# Designing a minibinder against an RNase H type-1 domain-containing protein

Target, an RNase H type-1 domain-containing protein from Pleocyemata: MRQHAFMAMAQVTEPDSVVYYTDGSADPDSGRTGAAAITRGAEVCERTPDHCSTLQTELVAILLALEHAQHRRERTVVLHTDSRTGLQALQQPYPSDNVGLVTAILGSLQSLAAQGRRVRLNWIPSHVGVRGNEAADAAASGPQVTRHVPPSLS

Starting binder: MMYKYLFLFRDQDGWIHVHAKVAPNGKLTPEEIQEVIDEFIQELKEEDPEIEAVATKIVPEPMN

In silico complex, binder last:
Amino acid sequence: MRQHAFMAMAQVTEPDSVVYYTDGSADPDSGRTGAAAITRGAEVCERTPDHCSTLQTELVAILLALEHAQHRRERTVVLHTDSRTGLQALQQPYPSDNVGLVTAILGSLQSLAAQGRRVRLNWIPSHVGVRGNEAADAAASGPQVTRHVPPSLS
Amino acid sequence: MMYKYLFLFRDQDGWIHVHAKVAPNGKLTPEEIQEVIDEFIQELKEEDPEIEAVATKIVPEPMN
């Protein structure tokens, strides 16, 4: 067994689980921003409105993963993000910023729970070189744009 | 007006625990909200005495 880094990730993954890696990106020169959620065998990307903040793109990426998970059947959903501020925004009891995005994420979490599924939100270091997160970060830079619900920016 | 409150708790291992409360006669007071939080945390500790969970979101939605 010589794939101990991959073996640790693959073999400790619970059976009946789906794992997402999320990231957001922003190009400071152009103002283009995007979000991505990557799981085994699927990639969901969205170009966000120009000049979205880093936090907004990270929250959109979390929402993309949770919305994609609605259509999966695995009992357990694991979401890895390198955004501490994204997780912290979800841990504040009375949101004052990004209320629309936070509300959508909470609604998606409730919907998963109503389906009998359980969710784990983990922070991972961005510098560790976790293969899934690196792919999500690269995809978030891409211009794969599907026009749909903007982050409710006015 | 009837409200539905969603309480989200994230424990020390990152697991999300969701609790919903229906308030049939208007919004809950801050004291009632804290009481719901305390009761649910106690329920979690009955199943896992080592759990450390923080109430993260309290979202009142009107029910029509």
């Amino acid at each position: 067994m010589r794939q101990h880094a991959f073996m640790a990730m693959a073999q400790v993954t619970e059976p009946d689980s789906v794992v997402y890696y999320t990231d957001g990106s922003a190009d400071p020169d152009s103002g283009r921003t995007g979000a991505a959620a990557i799981t085994r065998g699927a990639e969901v990307c969205e170009r966000t409105p120009d000049h979205c903040s880093t936090l907004q793109t990270e929250l959109v990426a979390i929402l993309l993963a949770l919305e994609h998970a609605q259509h999966r059947r695995e009992r357990t959903v694991v979401l890895h993000t390198d955004s501490r501020t994204g997780l912290q925004a979800l841990q504040q009891p009375y949101p004052s910023d990004n209320v629309g995005l936070v509300t959508a994420i909470l609604g998606s979490l409730q919907s998963l729970a109503a389906q009998g599924r359980r969710v784990r939100l983990n922070w991972i270091p961005s510098h560790v070189g976790v293969r899934g997160n690196e792919a999500a970060d690269a995809a978030a830079s891409g211009p794969q744009v599907t026009r749909h619900v903007p982050p409710s920016l006015s | 007006m009837m409200y539905k409150y969603l309480f989200l708790f994230r424990d020390q291992d990152g697991w999300i625990h969701v609790h919903a409360k229906v308030a049939p006669n208007g919004k809950l007071t801050p004291e009632e909200i804290q009481e719901v939080i305390d009761e649910f945390i106690q329920e979690l500790k009955e199943e896992d005495p080592e759990i450390e969970a923080v109430a993260t979101k309290i979202v009142p939605e009107p029910m029509n």

All structures and effects described here come from computation, not from experiment.

## Mutant 1

The binder receives Leu8 to His, Gly14 to Glu, Ile16 to Leu and Lys57 to Gln. Their predicted effect on binding, judged against the baseline (the best design so far), is a large reduction.

In the baseline, Leu8 rests on target Leu106, and Lys57 hydrogen-bonds to the target backbone at Ala89 and Gln92. Gly14 and Ile16, in the binder's second strand, pair backbone to backbone with target Leu121 and Val119. The mutant cannot be placed reliably, and no single substitution can be blamed.

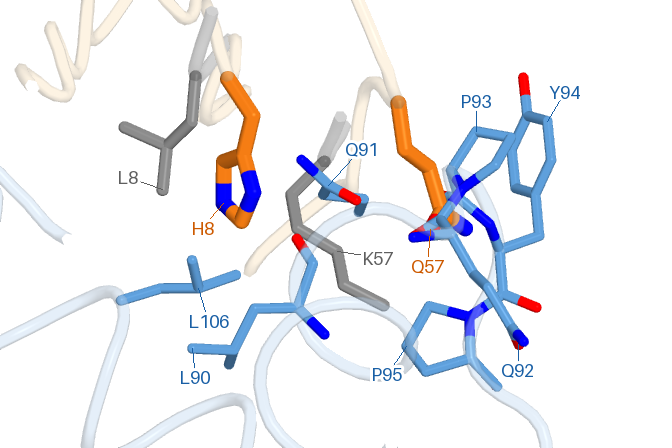
Lys57 to Gln and Leu8 to His, overlaid on the baseline pose near target Leu90, Gln92 and Leu106, with old side chains gray, new ones orange and target residues blue. The close-ups each come from a single predicted structure, whose polar contacts are dashed; the text goes by what most predictions agree on, which may be fewer bonds.

## Mutant 2

Under Leu6 to His, predicted affinity for the target holds steady.

This first-strand side chain trades contact with target Gln110 for contact with Leu106, and binder Thr56 gains a hydrogen bond to the backbone of target Leu90. The changes may simply balance. The baseline is kept.

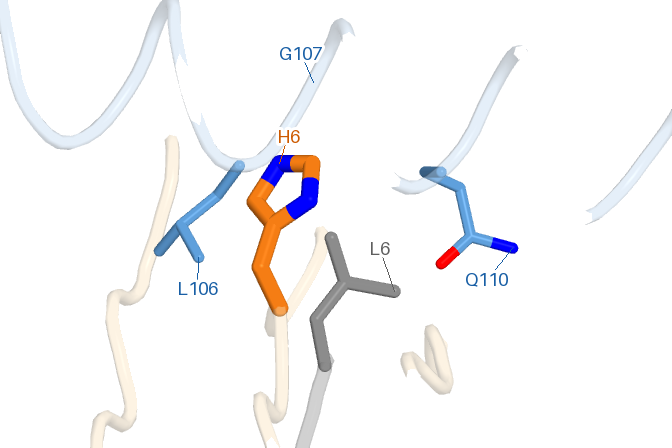
Leu6 to His, with target Leu106, Gly107 and Gln110.

## Mutant 3

The combination of Leu8 to Lys, Arg10 to Glu, Ile16 to Met and Ala55 to Phe is predicted to be highly unfavorable for binding.

No dependable pose emerges. Lysine puts a charge where leucine met target Leu106, and glutamate cannot donate the hydrogen bond that Arg10 gave to the backbone of target Leu121. Either could be costly, as could reshaping Ile16 against target Val119 and Leu121 or enlarging Ala55 beside target Gln91.

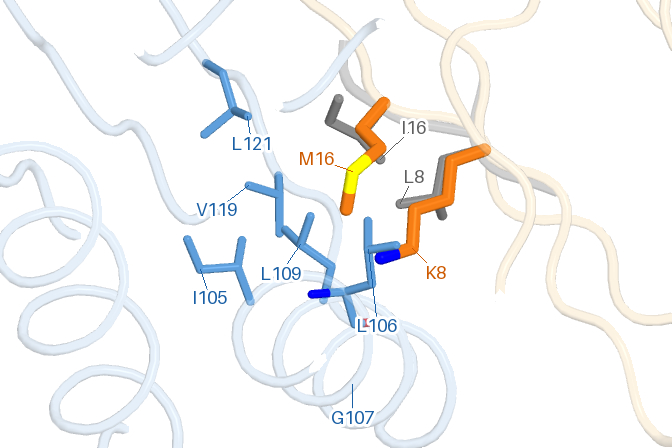
Ile16 to Met and Leu8 to Lys, overlaid on the baseline pose near target Leu106, Val119 and Leu121.

## Mutant 4

Next, compare Leu8 to Phe with the baseline: the mutant is predicted to bind much more tightly.

The ring leaves target Leu106 for Gln91 and Leu109, and the binder shifts. Its second strand changes register, so that Ile16 now pairs with target Leu121 and Val18 with target Val119. Binder Lys4 reaches target Gln110 and Leu6 reaches target Leu109, while Arg10 gives up its backbone hydrogen bond. The larger hydrophobic side chain probably helps by favoring this new seating. Phe8 enters the baseline.

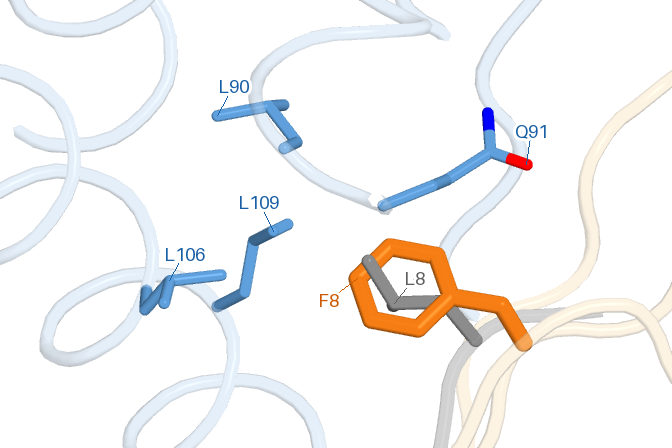
Leu8 to Phe, with the old binder overlaid on the new pose near target Gln91, Leu106 and Leu109.

## Mutant 5

The effect of Phe8 to Lys with Val22 to Ala is a large reduction in predicted binding.

The model finds no convincing arrangement. Val22 only grazes target Gln110, so the likelier cause is replacing the ring against target Gln91 and Leu109 with a charged group that is costly to bury.

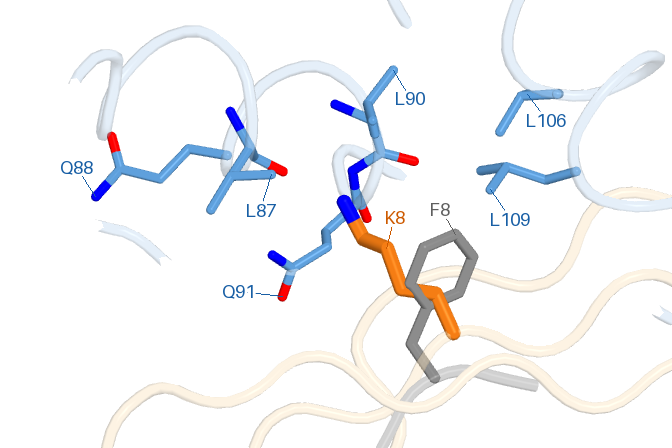
Phe8 to Lys, overlaid on the baseline pose near target Leu90, Gln91 and Leu109.

## Mutant 6

Under Lys4 to Arg, Ile16 to Leu, Val18 to Ala and Pro60 to Glu, computed affinity goes down sharply.

Arg4 still touches target Gln110, and the backbone pairing survives a shift in pose. However, Leu16 packs against target Gln91 instead of Leu121, Ala18 no longer packs against target Val119 and Leu121, and Glu60 loses proline's contact with target Thr103. This suggests that strand pairing needs side-chain packing to support it.

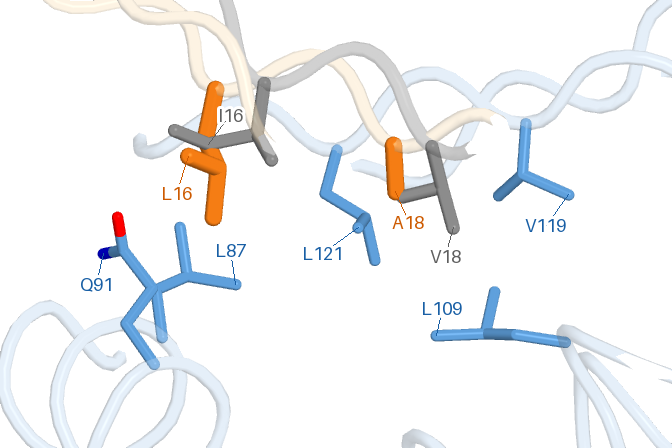
Ile16 to Leu and Val18 to Ala, with target Gln91, Val119 and Leu121.

## Mutant 7

Together, Leu6 to Gln, Phe8 to Ile, Ile16 to Val and Lys57 to Ser are modelled as strongly unfavorable for binding.

Gln6 keeps target Gln110 but loses Leu106 and Leu109. Ile8 and Ser57 both settle on target Leu106, and the hydrogen bond from position 57 to target Gln92 disappears. Val16 pairs with target Val119, marking a return to the starting register, which may account for the loss.

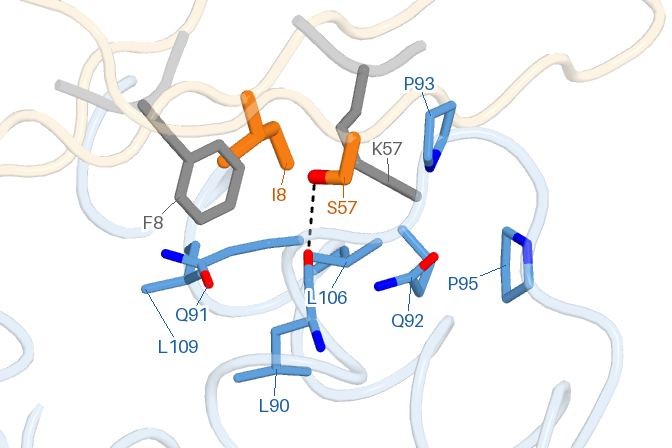
Lys57 to Ser and Phe8 to Ile, with target Gln92, Leu106 and Leu109.

## Mutant 8

Phe8 to Val with Lys57 to Phe gives a mutant expected to bind more weakly than the baseline.

Val8 touches target Leu106 in place of Gln91 and Leu109. Phe57 finds target Tyr94, but its ring cannot hydrogen-bond to the backbone of target Gln92. Binder Gly14 pairs with target Leu121 again, another sign of the starting register.

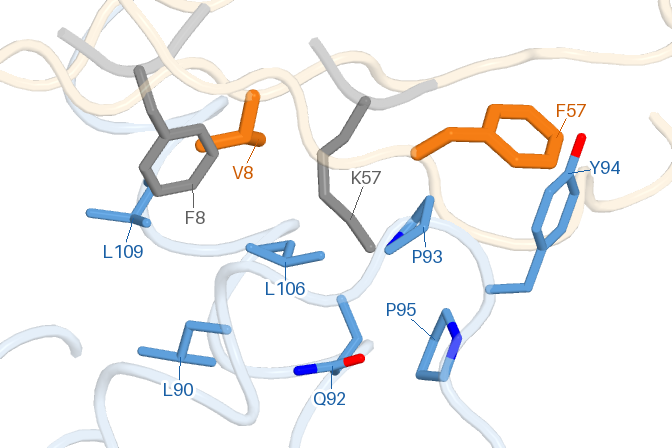
Lys57 to Phe and Phe8 to Val, with target Tyr94, Leu106 and Leu109.

## Mutant 9

For Ala20 to Val with Ala55 to Gly, the computed effect on binding is a large reduction.

In the baseline, Ala20 lies against target Ala113 and Ala55 against target Gln91; the mutant has no trustworthy pose. Valine may crowd the target helix, or glycine may loosen the binder's third strand.

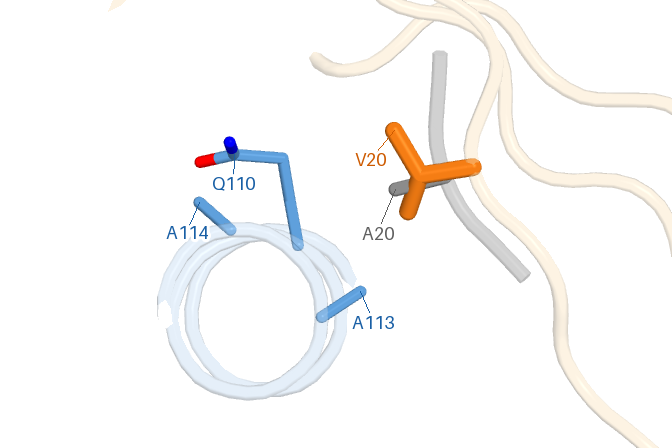
Ala20 to Val, with target Gln110, Ala113 and Ala114.

## Mutant 10

Under Lys4 to Tyr, modelled affinity stays about level.

Tyrosine lies against target Gln110 as lysine does, although binder Ala20 loses touch with target Ala113. The positive charge at position 4 therefore seems dispensable. The baseline retains Lys4.

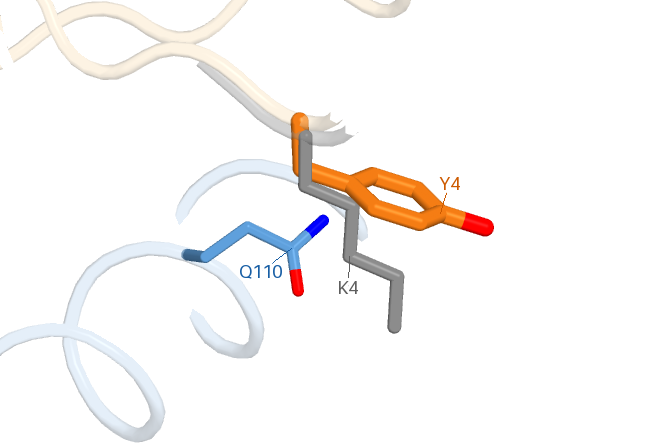
Lys4 to Tyr, with target Gln110.

## Mutant 11

Pairing Phe8 to Lys with Lys57 to Glu is predicted to be very unfavorable for binding.

As in the other mutants carrying Lys8, no reliable complex forms. Besides losing the ring against target Leu109, the binder now has a carboxylate at position 57, which cannot donate a hydrogen bond to the backbone of target Gln92.

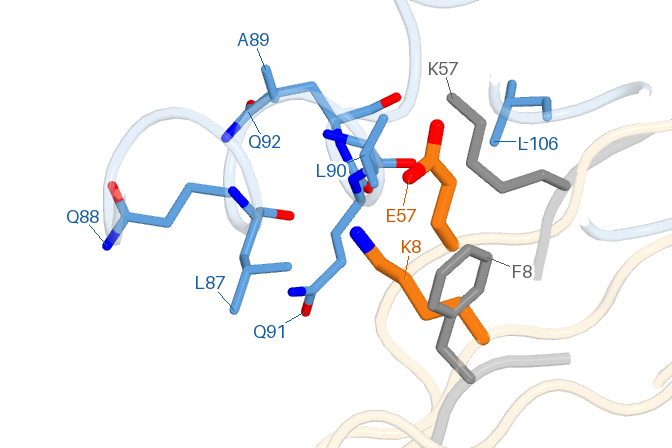
Lys57 to Glu and Phe8 to Lys, overlaid on the baseline pose near target Leu90, Gln91 and Gln92.

## Mutant 12

Now set Glu31 to Ala with Lys57 to Arg against the baseline: the mutant is predicted to bind more tightly.

Arg57 keeps the hydrogen bond to the backbone of target Gln92, packs against that residue and also bonds to the backbone of target Leu90. A guanidinium group is well suited to bridging carbonyls at the end of a helix. Binder Val18 also gains target Leu109. Position 31, in the binder's helix, makes no lasting target contact, so arginine is the likelier contributor, though it is not tested alone. Both substitutions are carried forward.

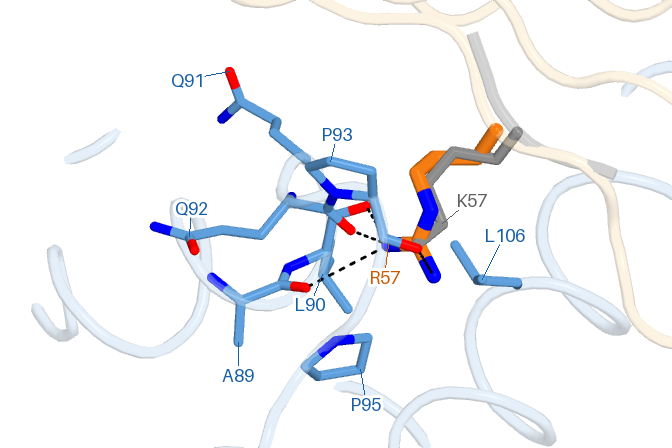
Lys57 to Arg, with target Leu90, Gln92 and Pro93.

## Mutant 13

The predicted effect of Phe8 to Leu, relative to the baseline, is a large reduction in binding.

Leu8 withdraws from target Gln91 and Leu109 to Leu106. Binder Lys4 loses target Gln110, Leu6 loses target Leu109, and Gly14 again pairs with target Leu121. This mirrors mutant 4 and suggests that, with these neighbors, the ring holds the shifted register in place.

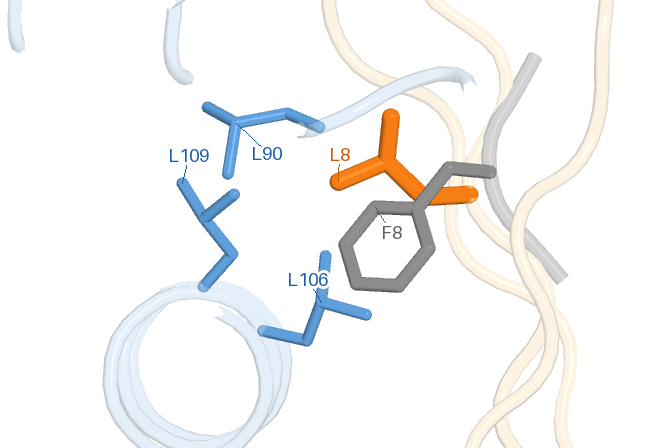
Phe8 to Leu, with the old binder overlaid on the new pose near target Leu90, Leu106 and Leu109.

## Mutant 14

Under Asp13 to Ile, His17 to Asp, Val18 to Tyr and Ala55 to Glu, expected affinity falls steeply.

Position 13 stays clear of the target, while Asp17 gains salt bridges to target Arg118 and Arg120. Tyr18 keeps its backbone pairing and its contact with target Leu109 but no longer packs against Val119 and Leu121, and Glu55 loses target Gln91. The added charge pairing apparently cannot offset the lost packing.

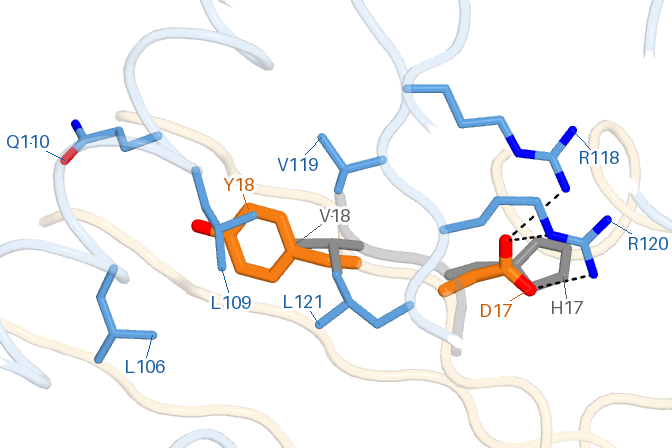
Val18 to Tyr and His17 to Asp, with target Leu109, Arg118, Val119 and Arg120.

## Mutant 15

Arg10 to Glu is computed to be unfavorable for binding.

Arg10 only brushes target Gln91, and glutamate makes no lasting contact, even with target Arg84 in the vicinity. The pose shifts: binder Ile16 gains target Leu87, while Val59 loses target Leu106 and Gln110. The contacts at position 10 do not explain the decline.

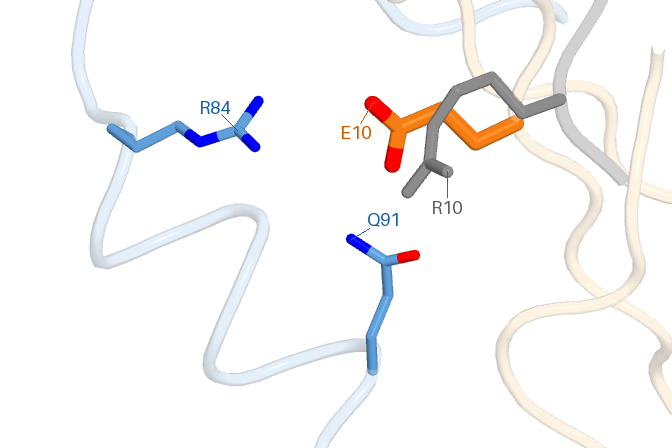
Arg10 to Glu, with target Arg84 and Gln91.

## Mutant 16

With Arg57 to Lys and Pro60 to Val, the mutant is predicted to bind far more weakly than the baseline.

Arg57 bonds to the backbone of target Leu90 and Gln92, and Pro60 rests on target Thr103; without them, the pose becomes uncertain. Lysine served in earlier baselines, so losing the rigid loop proline may contribute.

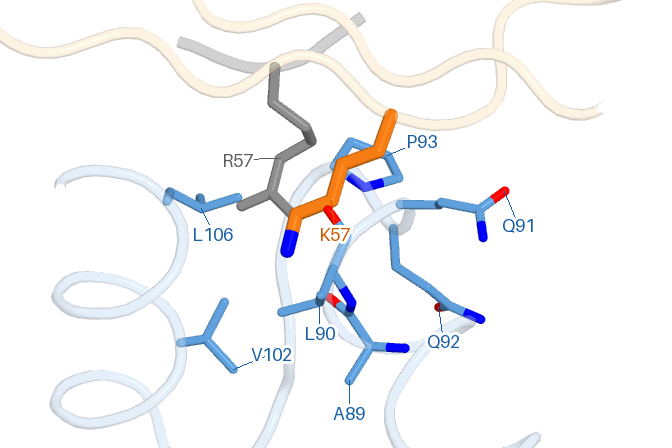
Arg57 to Lys, overlaid on the baseline pose near target Leu90, Gln92 and Pro93.

## Mutant 17

The modelled effect of Leu6 to Val, Phe8 to Leu, Asp13 to Tyr and Val54 to Thr is an improvement in binding.

Val6 keeps target Leu109 and Gln110 but releases Leu106, while Leu8 packs against target Leu90, Gln91 and Leu106. The shifted register persists, and binder Ile16 gains target Leu87 and Gln91. Tyr13 and Thr54 make no lasting target contact.

Since Phe8 to Leu alone is strongly detrimental in mutant 13, its effect depends on context. The smaller Val6 may let leucine fit differently, but no mutant isolates that pair. All four substitutions join the baseline.

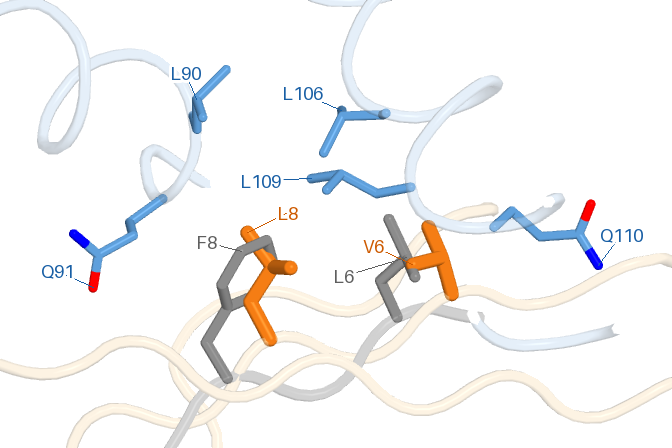
Phe8 to Leu and Leu6 to Val, with target Leu90, Gln91, Leu106, Leu109 and Gln110.

## Mutant 18

Under Ile16 to Val and Glu47 to Ala, predicted affinity is essentially unchanged.

Val16 keeps its backbone pairing and packing with target Leu121 but loses Leu87 and Gln91. Ala47 gives up the salt bridges from the binder's helix to target Arg118 and Arg120, while binder Ala20 gains target Gln110. The lost contacts seem to add little here, and the baseline stands.

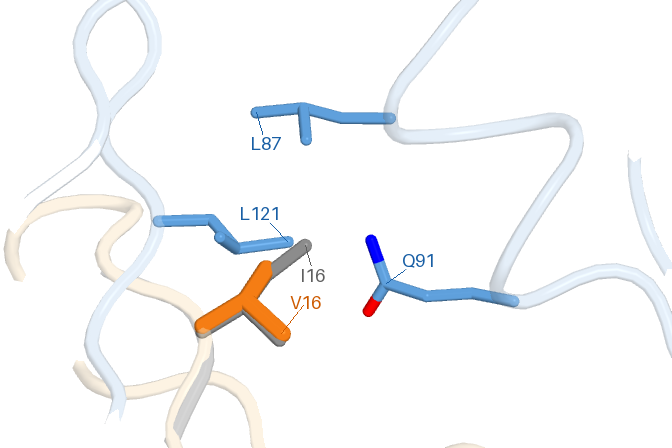
Ile16 to Val, with target Leu87, Gln91 and Leu121.

## What the target favors

Mutant 17 is the best design overall, with a confidently modelled interface and much stronger predicted binding than the start.

Final binder: MMYKYVFLFRDQYGWIHVHAKVAPNGKLTPAEIQEVIDEFIQELKEEDPEIEATATRIVPEPMN

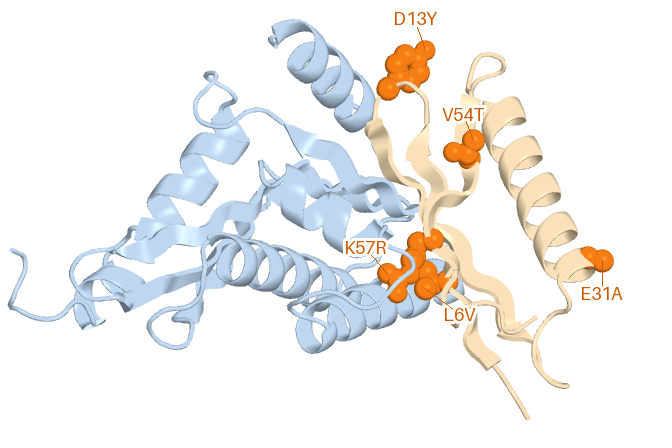
The final complex, with the target pale blue, the binder pale orange and side chains that differ from the start as orange spheres.

The predictions favor a binder strand that pairs with the target's strand, position 16 opposite Leu121 and position 18 opposite Val119. Branched hydrophobic side chains suit these positions: isoleucine or valine at 16 and valine at 18. Beside them, binder Trp15 covers target Val78, His80 and Arg120 to Asn122, though it is never varied.

The target surface around Leu90, Leu106 and Leu109 favors hydrophobic residues at binder positions 6 and 8, best chosen together: Phe8 with Leu6, or Leu8 with Val6 in the final background. At position 57, arginine appears best suited to the backbone of target Leu90 and Gln92. Position 4 tolerates lysine or tyrosine against target Gln110.

The predictions disfavor a polar or charged residue at position 8, glutamate at position 10 and a return to the starting register. On evidence from combined substitutions only, they also argue against replacing Val18, Ala20, Ala55 or Pro60. Salt bridges to target Arg118 and Arg120 appear to be no substitute for close hydrophobic packing.